Replacements in an antibody Fv against an ArsR/SmtB family transcription factor

The target is an ArsR/SmtB family transcription factor from Bacillaceae.

Target sequence: MYMQIERFNDGAEVLKVLAHPTRIALVNFMIEKGPVNVTTLYEAFGMPQSTISQHLSRLKSVKIVSGTRRGLEIYYEVKDKRVENILNAVVSA

Starting Fv, with VH and VL each numbered sequentially: VH: EVQLQQSGPELVKPGASVKISCKASGYDFTKHALHWVKQSHGKSLEWVGYTAPKVNFIGYNQKFKSKATLTLDNSSRTAYMELRSLTSEDSAVYYCVRDNIRKGSNYIAYWGQGTTLTVSS VL: DIKMTQSPSSMYASLGERVTITCKASQGINNELSWFQQKPGKSPKTLIYRASYLDDGVPSRFSGSGSGQDYSLTISSLEYEDMGIYYCLQNYDFPLTFGAGTKLELK

Here is the predicted structure of the unmutated complex.
């Protein structure tokens, strides 16, 4: 039996991307509220649209969230089912 | 129009706590973030944290997380900052500041008049 | 934390002179930079948001420029009322961070 370190690559990248307070807060919000557009996020969090978009891009790049076009807007939601368990383990209630 | 009225100056002893208020008027209190800023020695500015009432989120500068507690009272349109275990290093002018939302940006824009805190024995 | 390095720390200038103050971020901040003016005994007043947009009521002699990490505030023709301390602030990522300030004094 050989341990193949590359089997941990995906998990390591998910953890690296989650290692940011703003990205954790965004993910928690999307878990709780379901699909939301960028405008709702940047206005509600009091952060610039460009800042929210870059965080969403990072979350999307490791497939924690996905965007779906609904009319003229893109709605983001959490797709990685492991992430809720990770956040429950590291975020105090 | 938009106004942020802060509570008056405070003179307190070391080890005590103080609660500074910021009463807002002229806008929908729930639609804008409120920030708190510390100004030391009439110059040095530091962000203490903010409240985002739409998402019920409070963000702290980690430097101040053990010192400050931020709260909101939506019914009175008032924000509060409690500072605890006061030392002379907490002596400063404290501002509440509302954001403004323009062109995809949230920027701090409307400053309260400031609350002077003096911690002395 | 994103460090904001503001220069100069102080300067003297004459009425009518063109004044430039600079602010450098320790990383790119995508133009999420504001400039503030604080006169003695007063609260700060926002001048510029998103690097280059004038906030309401700000005289047109003020302008902001820059991108990435490097930003500037320019006063095209200094007036007596422009004396005070100027600060930059990045609002790209938390914690929000300010420059150390530039004290502008009449020569």
């Amino acid at each position: 039996m050989y341990m193949q370190i590359e089997r941990f690559n995906d998990g390591a990248e998910v953890l690296k991307v989650l290692a940011h307070p703003t990205r954790i807060a965004l993910v928690n919000f999307m878990i709780e509220k379901g699909p939301v557009n960028v405008t709702t996020l940047y206005e509600a969090f009091g952060m610039p649209q460009s800042t929210i978009s870059q965080h969403l891009s990072r979350l999307k790049s490791v497939k924690i969230v996905s965007g779906t076009r609904r009319g003229l807007e893109i709605y983001y939601e959490v797709k990685d089912k492991r992430v809720e368990n990770i956040l429950n383990a590291v975020v105090s209630a | 129009e938009v106004q942020l009225q802060q509570s008056g100056p405070e003179l307190v002893k070391p080890g005590a706590s103080v609660k500074i208020s910021c009463k807002a008027s002229g806008y929908d209190f729930t639609k804008h973030a409120l920030h708190w800023v510390k100004q030391s020695h009439g110059k040095s500015l530091e962000w203490v944290g903010y409240t985002a009432p739409k998402v019920n989120f409070i963000g702290y500068n980690q430097k101040f997380k053990s010192k400050a507690t931020l709260t909101l009272d939506n019914s009175s349109r008032t924000a509060y900052m409690e500072l605890r275990s006061l030392t002379s290093e907490d002596s400063a002018v404290y501002y509440c500041v509302r954001d403004n939302i323009r062109k995809g940006s949230n920027y701090i824009a409307y400053w309260g008049q400031g609350t002077t805190l003096t911690v002395s024995s | 934390d994103i460090k904001m390095t503001q220069s100069p720390s102080s300067m003297y200038a004459s009425l009518g002179e063109r004044v430039t103050i600079t602010c450098k971020a320790s990383q790119g901040i995508n133009n999420e930079l504001s400039w503030f003016q604080q006169k003695p005994g007063k609260s700060p007043k926002t001048l510029i948001y998103r690097a280059s947009y004038l906030d309401d009521g700000v005289p047109s002699r003020f302008s902001g420029s820059g991108s990435g990490q490097d930003y500037s505030l320019t006063i095209s023709s200094l007036e007596y009322e422009d004396m005070g301390i100027y600060y930059c602030l990045q609002n790209y990522d938390f914690p929000l961070t300010f420059g150390a300030g530039t004290k502008l004094e009449l020569k």

All structures and binding changes described here are computational predictions, and none has been measured in the laboratory.

Step 1 puts leucine in place of VH Ala52, a CDR-H2 residue that grazes target Ala44 and Phe45. The replacement is predicted to render the Fv far less potent at binding the target. No reliable bound arrangement emerges, so the cause is uncertain, but there may be too little room for leucine against this target helix.

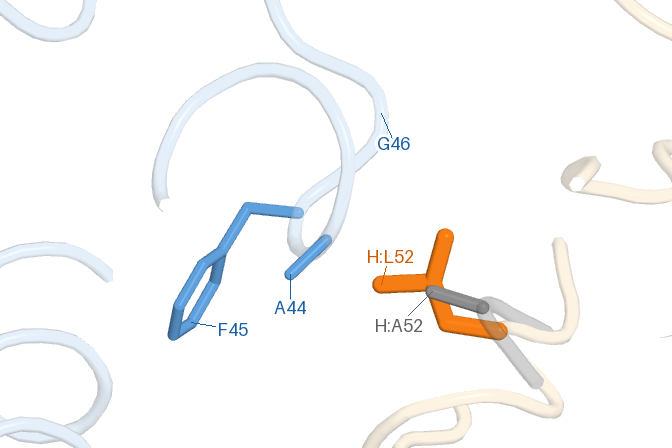
Leucine in place of VH Ala52 near target Ala44, Phe45 and Gly46, with the old side chain gray, the new one orange and target residues blue. Each close-up shows one of several predicted models, with close polar atoms joined by dashes; the text goes by what most predictions agree on, which may be fewer bonds.

Step 2 puts alanine in place of VH Tyr50, which rests against target Phe45 and hydrogen-bonds to its backbone. This CDR-H2 variant is predicted to engage the target far less strongly than the running best, still the starting Fv. The complex cannot be modelled with confidence, plausibly because alanine removes both the ring and the hydroxyl.

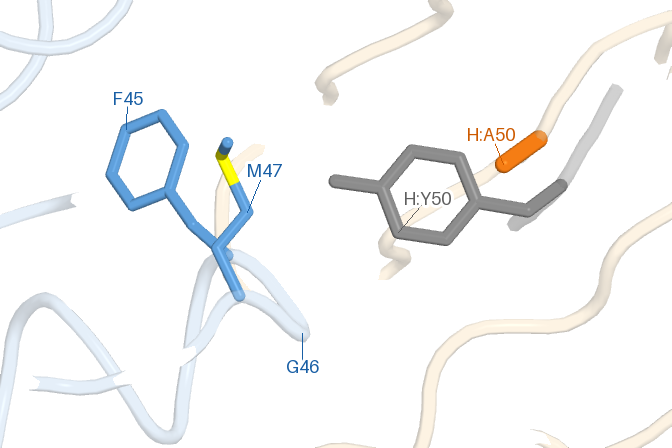
Alanine in place of VH Tyr50, with target Phe45, Gly46 and Met47.

Step 3 combines isoleucine in place of VH Ala52 with alanine in place of VH Ser105. Ala52 skims target Ala44 and Phe45, while Ser105, in CDR-H3, skims target Pro48. Relative to the running best, the pair is expected to bind worse. Its placement on the target is uncertain; crowding at VH 52 would agree with step 1, but either replacement could be responsible.

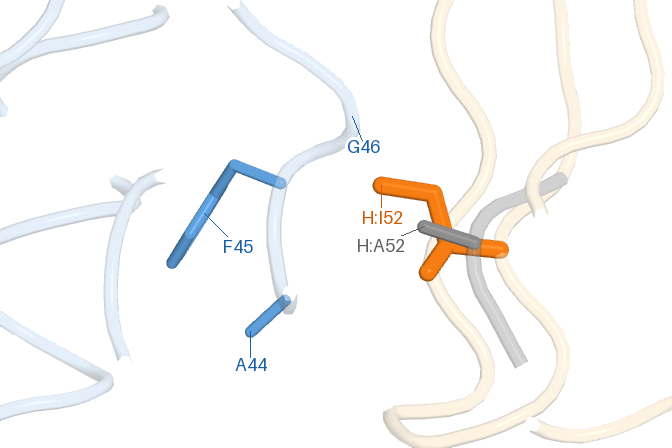
Isoleucine in place of VH Ala52, with target Ala44, Phe45 and Gly46.

Step 4 tests tryptophan in place of VH Asn106, which lies against Gly46 and Met47 of a target loop. In the prediction, the mutant looks no different in strength, and it is not kept. The indole also reaches target Tyr42 and Pro48, but hydrogen bonds from VH Gly104 to target Gln49 and from VL Asn30 to target Ser50 disappear. The gains and losses may cancel.

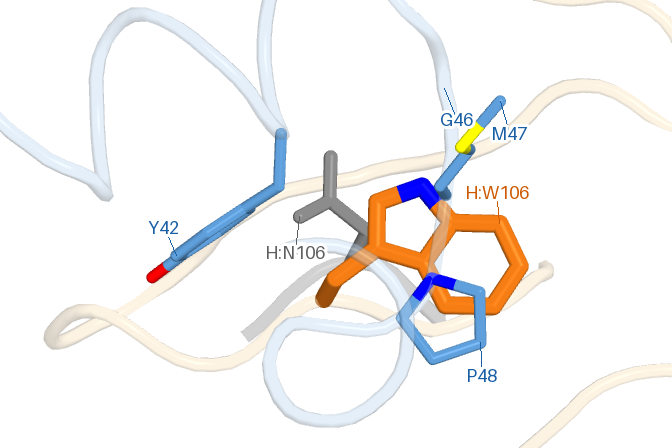
Tryptophan in place of VH Asn106, with target Tyr42, Gly46, Met47 and Pro48 and the earlier Fv overlaid on the new pose.

Step 5 puts tyrosine in place of VL Asn91, a CDR-L3 residue in marginal contact with target Pro48 and Thr51. Predicted affinity holds after the replacement, and the running best is unchanged. Tyrosine only brushes target Pro48, suggesting that the added ring finds little to bind.

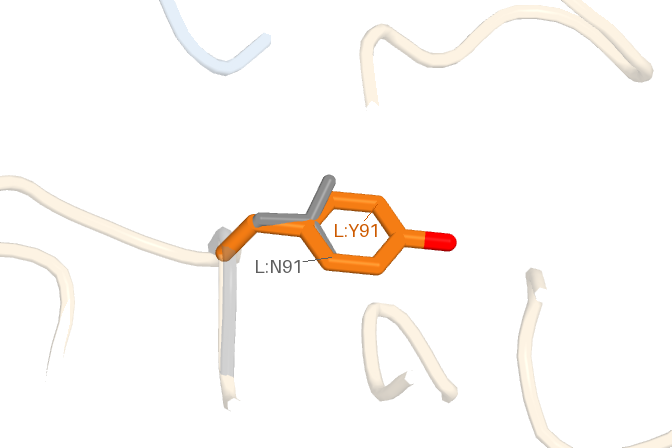
Tyrosine in place of VL Asn91, with the earlier Fv overlaid on the new pose and no target residue near enough to draw.

Step 6 introduces lysine in place of VH Gly104, whose backbone hydrogen-bonds to that of target Gln49. With the running best as reference, computed binding is better, and the lysine is carried forward. The backbone bond survives and the new side chain lies against Gln49, although VL Tyr92 stops packing against target Gln54. Lysine's methylene groups probably add buried surface around an existing bond.

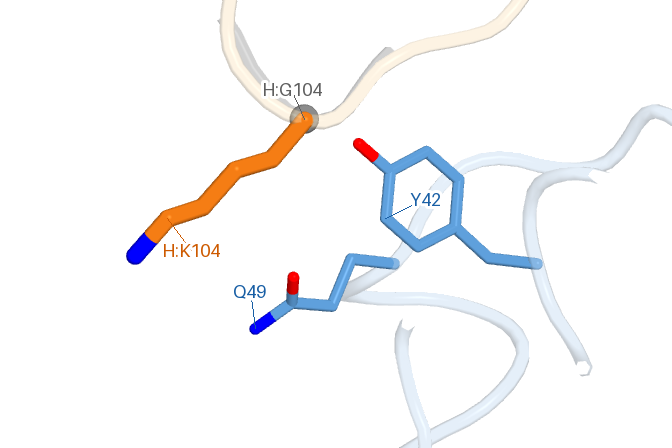
Lysine in place of VH Gly104, with target Tyr42 and Gln49.

Step 7 pairs isoleucine in place of VH Val55 with tyrosine in place of VH Asn106. Val55 sits among target Phe29, Ala44 and Phe45; Asn106 meets target Gly46 and Met47 and now hydrogen-bonds to the Met47 backbone. The replacements are predicted to render the Fv less potent at binding. Both new residues keep the same neighbours, but the Met47 bond is absent. That loss may matter, though the extra bulk at VH 55 cannot be excluded.

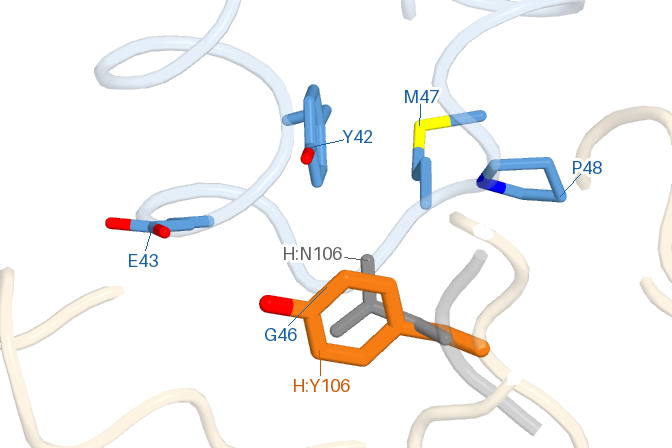
Tyrosine in place of VH Asn106, with target Tyr42, Glu43, Gly46, Met47 and Pro48.

Step 8 puts serine in place of VH Ile101, which contacts target Glu43, and phenylalanine in place of VH Asn106, the partner of target Gly46 and Met47. The variant is expected to engage the target less strongly than the running best. Serine makes no lasting contact, while phenylalanine spreads to target Tyr42 and Glu43 but loses the hydrogen bond to Met47. Either loss could account for the decline.

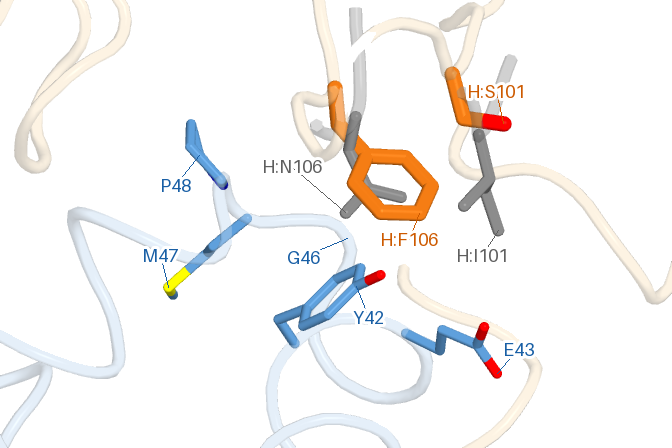
Phenylalanine in place of VH Asn106 and serine in place of VH Ile101, with target Tyr42, Glu43, Gly46, Met47 and Pro48.

Step 9 combines leucine in place of VH Phe57 with phenylalanine in place of VL Tyr92. Phe57 contacts target Ala25; Tyr92 lies against target Thr51, bonds to it through its own backbone and also hydrogen-bonds to target Gln54. Relative to the running best, the pair is predicted to bind better, and both replacements are kept. Leucine settles against target Phe45, while the new phenylalanine retains only the backbone bond to Thr51. Leucine may fit the hydrophobic helical surface better, but neither replacement can be credited alone.

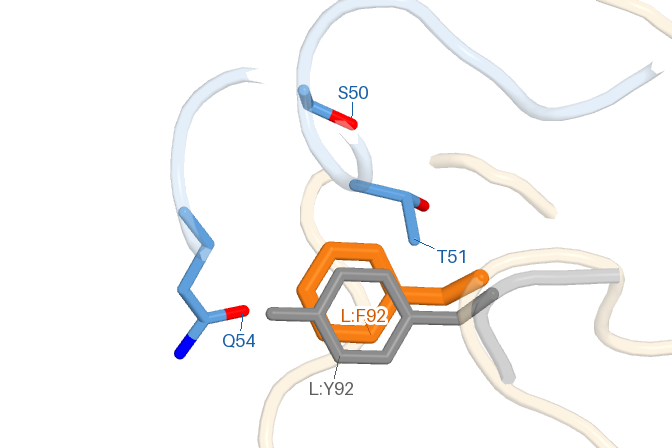
Phenylalanine in place of VL Tyr92, with target Ser50, Thr51 and Gln54.

Step 10 tests aspartate in place of VH Ser105, which lightly touches target Tyr42 and Pro48. As modelled, the mutant looks like a setback. Aspartate presses against Pro48, but hydrogen bonds from VH Lys104 to target Gln49 and from VH Asn106 to target Tyr42 are lost. A larger, charged residue probably unsettles its CDR-H3 neighbours.

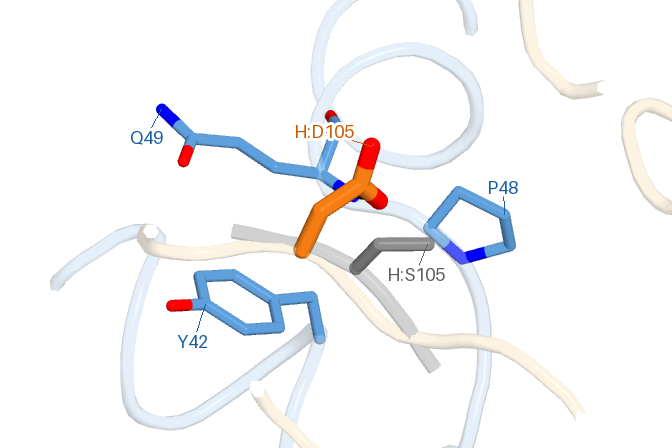
Aspartate in place of VH Ser105, with target Tyr42, Pro48 and Gln49.

Step 11 puts histidine in place of VL Phe92, whose backbone bonds to target Thr51. As a result, predicted affinity decreases sharply. Histidine makes only glancing contact with Thr51 and the bond is gone, so the more polar ring may fail to hold CDR-L3 in position.

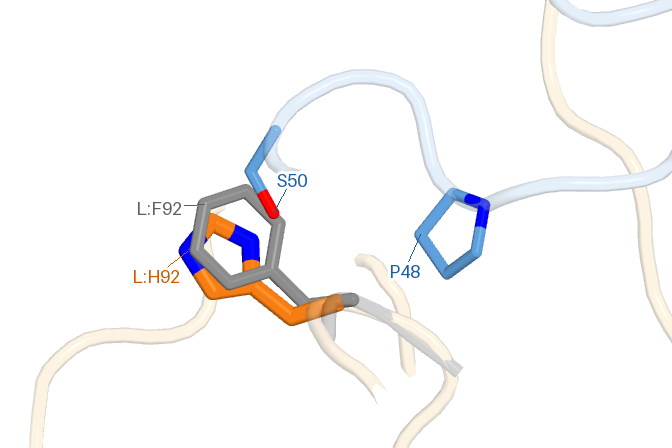
Histidine in place of VL Phe92, with target Pro48 and Ser50 and the earlier Fv overlaid on the new pose.

Step 12 puts isoleucine in place of VL Phe92, the same backbone partner of target Thr51. Against the running best, computed binding is about equivalent, and phenylalanine stays. Isoleucine preserves the bond, which suggests that a nonpolar side chain can support it without being aromatic.

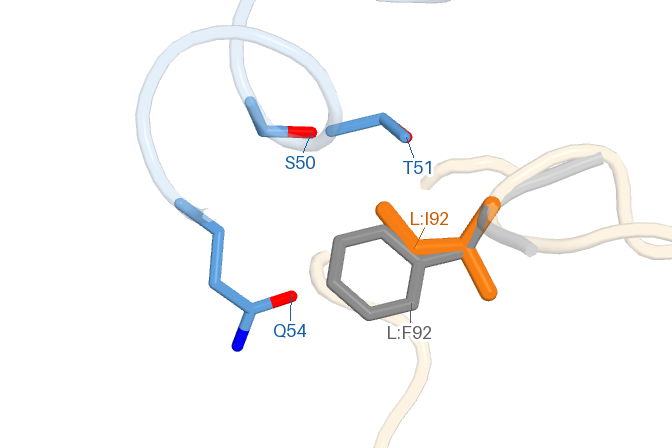
Isoleucine in place of VL Phe92, with target Ser50, Thr51 and Gln54.

Step 13 pairs phenylalanine in place of VH Tyr50, which bonds to the backbone of target Phe45, with histidine in place of VL Asn91, which grazes target Pro48. The pair is predicted to render the Fv far less potent at binding. Histidine remains peripheral, phenylalanine scarcely reaches Phe45, and VH Asn106 loses its bond to target Tyr42. The missing hydroxyl is the likelier cause, although this variant does not isolate it.

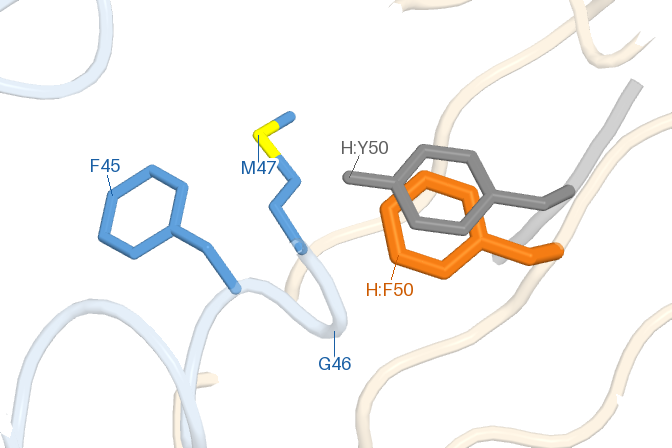
Phenylalanine in place of VH Tyr50, with target Phe45, Gly46 and Met47.

Step 14 introduces tyrosine in place of both VH Ile101, which contacts target Tyr42 and Glu43, and VL Phe94, which rests on target Met47. The variant is expected to engage the target less strongly than the running best. VL Tyr94 adds a hydrogen bond to the backbone of target Gly46, but VH Tyr101 keeps only the Glu43 contact, and VH Asn106 loses its bond to Met47. The losses appear to outweigh the gain, with each replacement's share unknown.

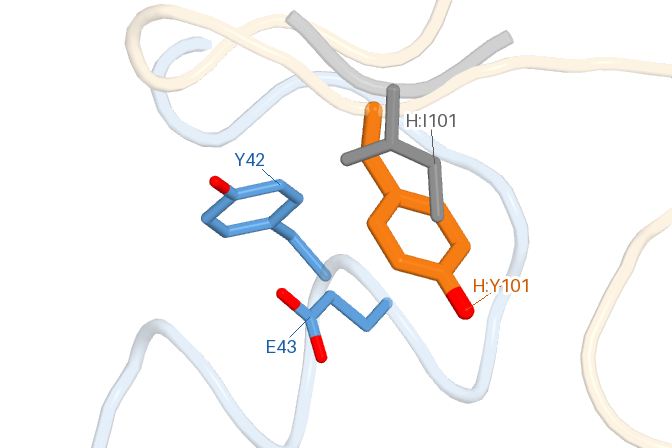
Tyrosine in place of VH Ile101, with target Tyr42 and Glu43.

Step 15 tests methionine in place of VH Ser105, at the fringe of target Tyr42 and Pro48. Relative to the running best, it is predicted to bind far worse. Methionine finds no stable partner, and VH Lys104 leaves target Gln49 for a salt bridge with target Glu73. The longer side chain probably rearranges CDR-H3, and the new charge pair does not seem to compensate.

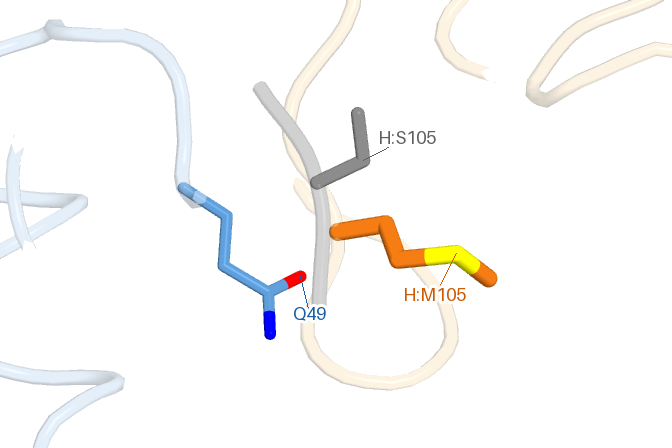
Methionine in place of VH Ser105, with target Gln49 and the earlier Fv overlaid on the new pose.

Step 16 puts tryptophan in place of VL Glu32, a CDR-L1 residue lying against target Pro48. In the prediction, the mutant looks like a loss. The indole lies on target Gln49 instead, while VH Lys104 loses its packing there and trades its backbone-to-backbone bond for a different hydrogen bond to Gln49. The two side chains may compete for space.

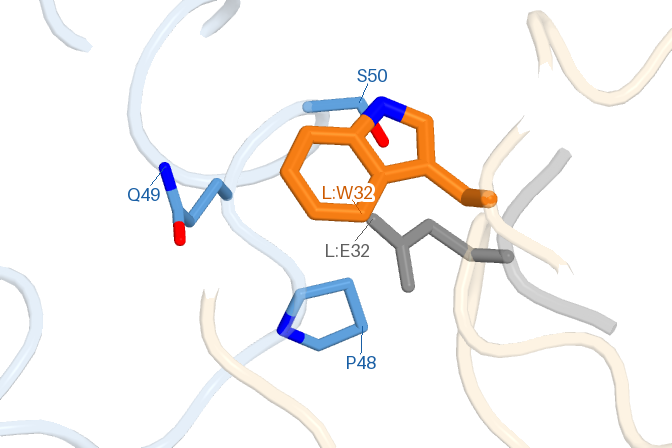
Tryptophan in place of VL Glu32, with target Pro48, Gln49 and Ser50.

Step 17 puts serine in place of VL Asn30, a CDR-L1 residue now only brushing target Ser50. As a result, predicted affinity increases, and the serine joins the running best. Its own contact is equally slight, but VL Glu32 regains a hydrogen bond to target Ser50 and VL Phe92 meets target Gln54. A smaller residue may let VL settle closer, though the Glu32 bond also appears in weaker variants and cannot alone explain the gain.

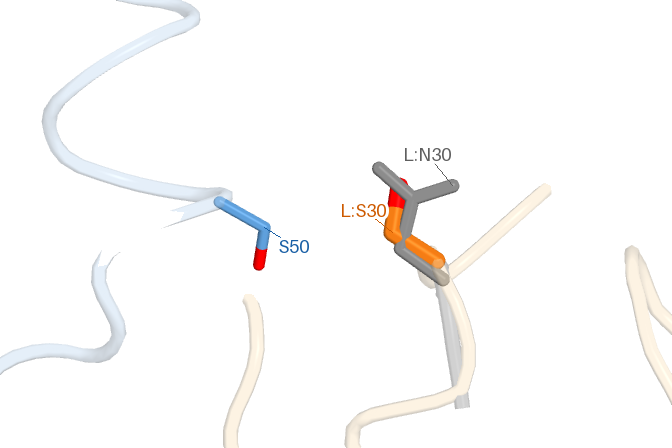
Serine in place of VL Asn30, with target Ser50.

Step 18 tests leucine in place of VH Tyr50, still bonded to the backbone of target Phe45. With the running best as reference, computed binding is far worse. Leucine hardly reaches Phe45, and VL Phe92 parts from target Gln54. Every replacement tried at VH 50 lacks the hydroxyl, which points to its hydrogen bond as an anchor.

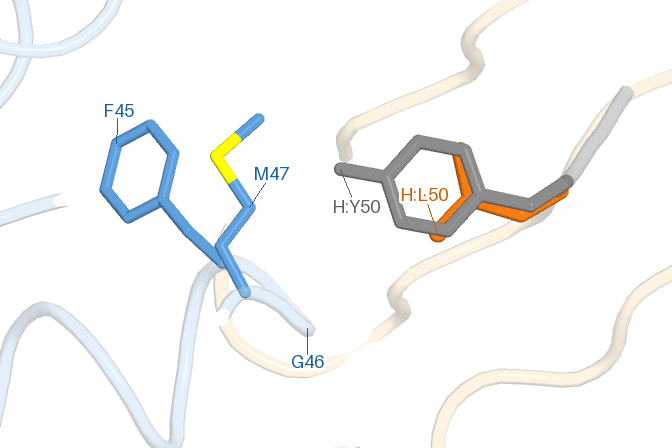
Leucine in place of VH Tyr50, with target Phe45, Gly46 and Met47.

The overall best design comes from step 17 and carries VH Leu57, VH Lys104, VL Ser30 and VL Phe92. It is predicted to bind far better than the starting Fv, with moderate confidence in the modelled interface.

Final Fv: VH: EVQLQQSGPELVKPGASVKISCKASGYDFTKHALHWVKQSHGKSLEWVGYTAPKVNLIGYNQKFKSKATLTLDNSSRTAYMELRSLTSEDSAVYYCVRDNIRKKSNYIAYWGQGTTLTVSS VL: DIKMTQSPSSMYASLGERVTITCKASQGISNELSWFQQKPGKSPKTLIYRASYLDDGVPSRFSGSGSGQDYSLTISSLEYEDMGIYYCLQNFDFPLTFGAGTKLELK

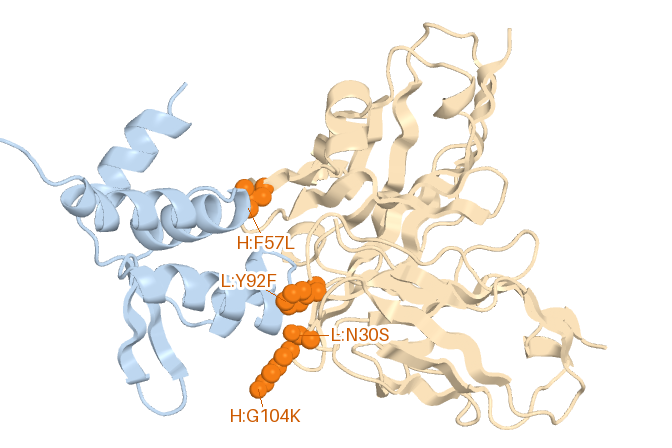
The whole final complex, with the target pale blue, the Fv pale orange and the side chains that differ from the start as orange spheres.

The predictions favor a binder that hydrogen-bonds to the target backbone between Tyr42 and Gln49. Tyrosine at VH 50 serves target Phe45, asparagine at VH 106 serves target Tyr42 and Met47, and lysine at VH 104 combines a backbone bond with packing against target Gln49. Around these bonds, they favor nonpolar side chains: VH Val55 and Leu57 over target Ala25, Phe29, Ala44 and Phe45, VH Ile101 beside target Glu43, and VL Phe94 on target Met47. Phenylalanine or isoleucine at VL 92 supports the backbone bond to target Thr51, while VL Glu32 and a small serine at VL 30 suit the region around target Ser50.

The predictions disfavor removing the VH Tyr50 hydroxyl, enlarging VH Ala52 or Ser105, and placing histidine at VL 92 or tryptophan at VL 32. Aromatic residues at VH 106 bring no predicted gain in the variants tried, even when they touch more of the target. Added contact appears most useful when it leaves the existing backbone hydrogen bonds intact.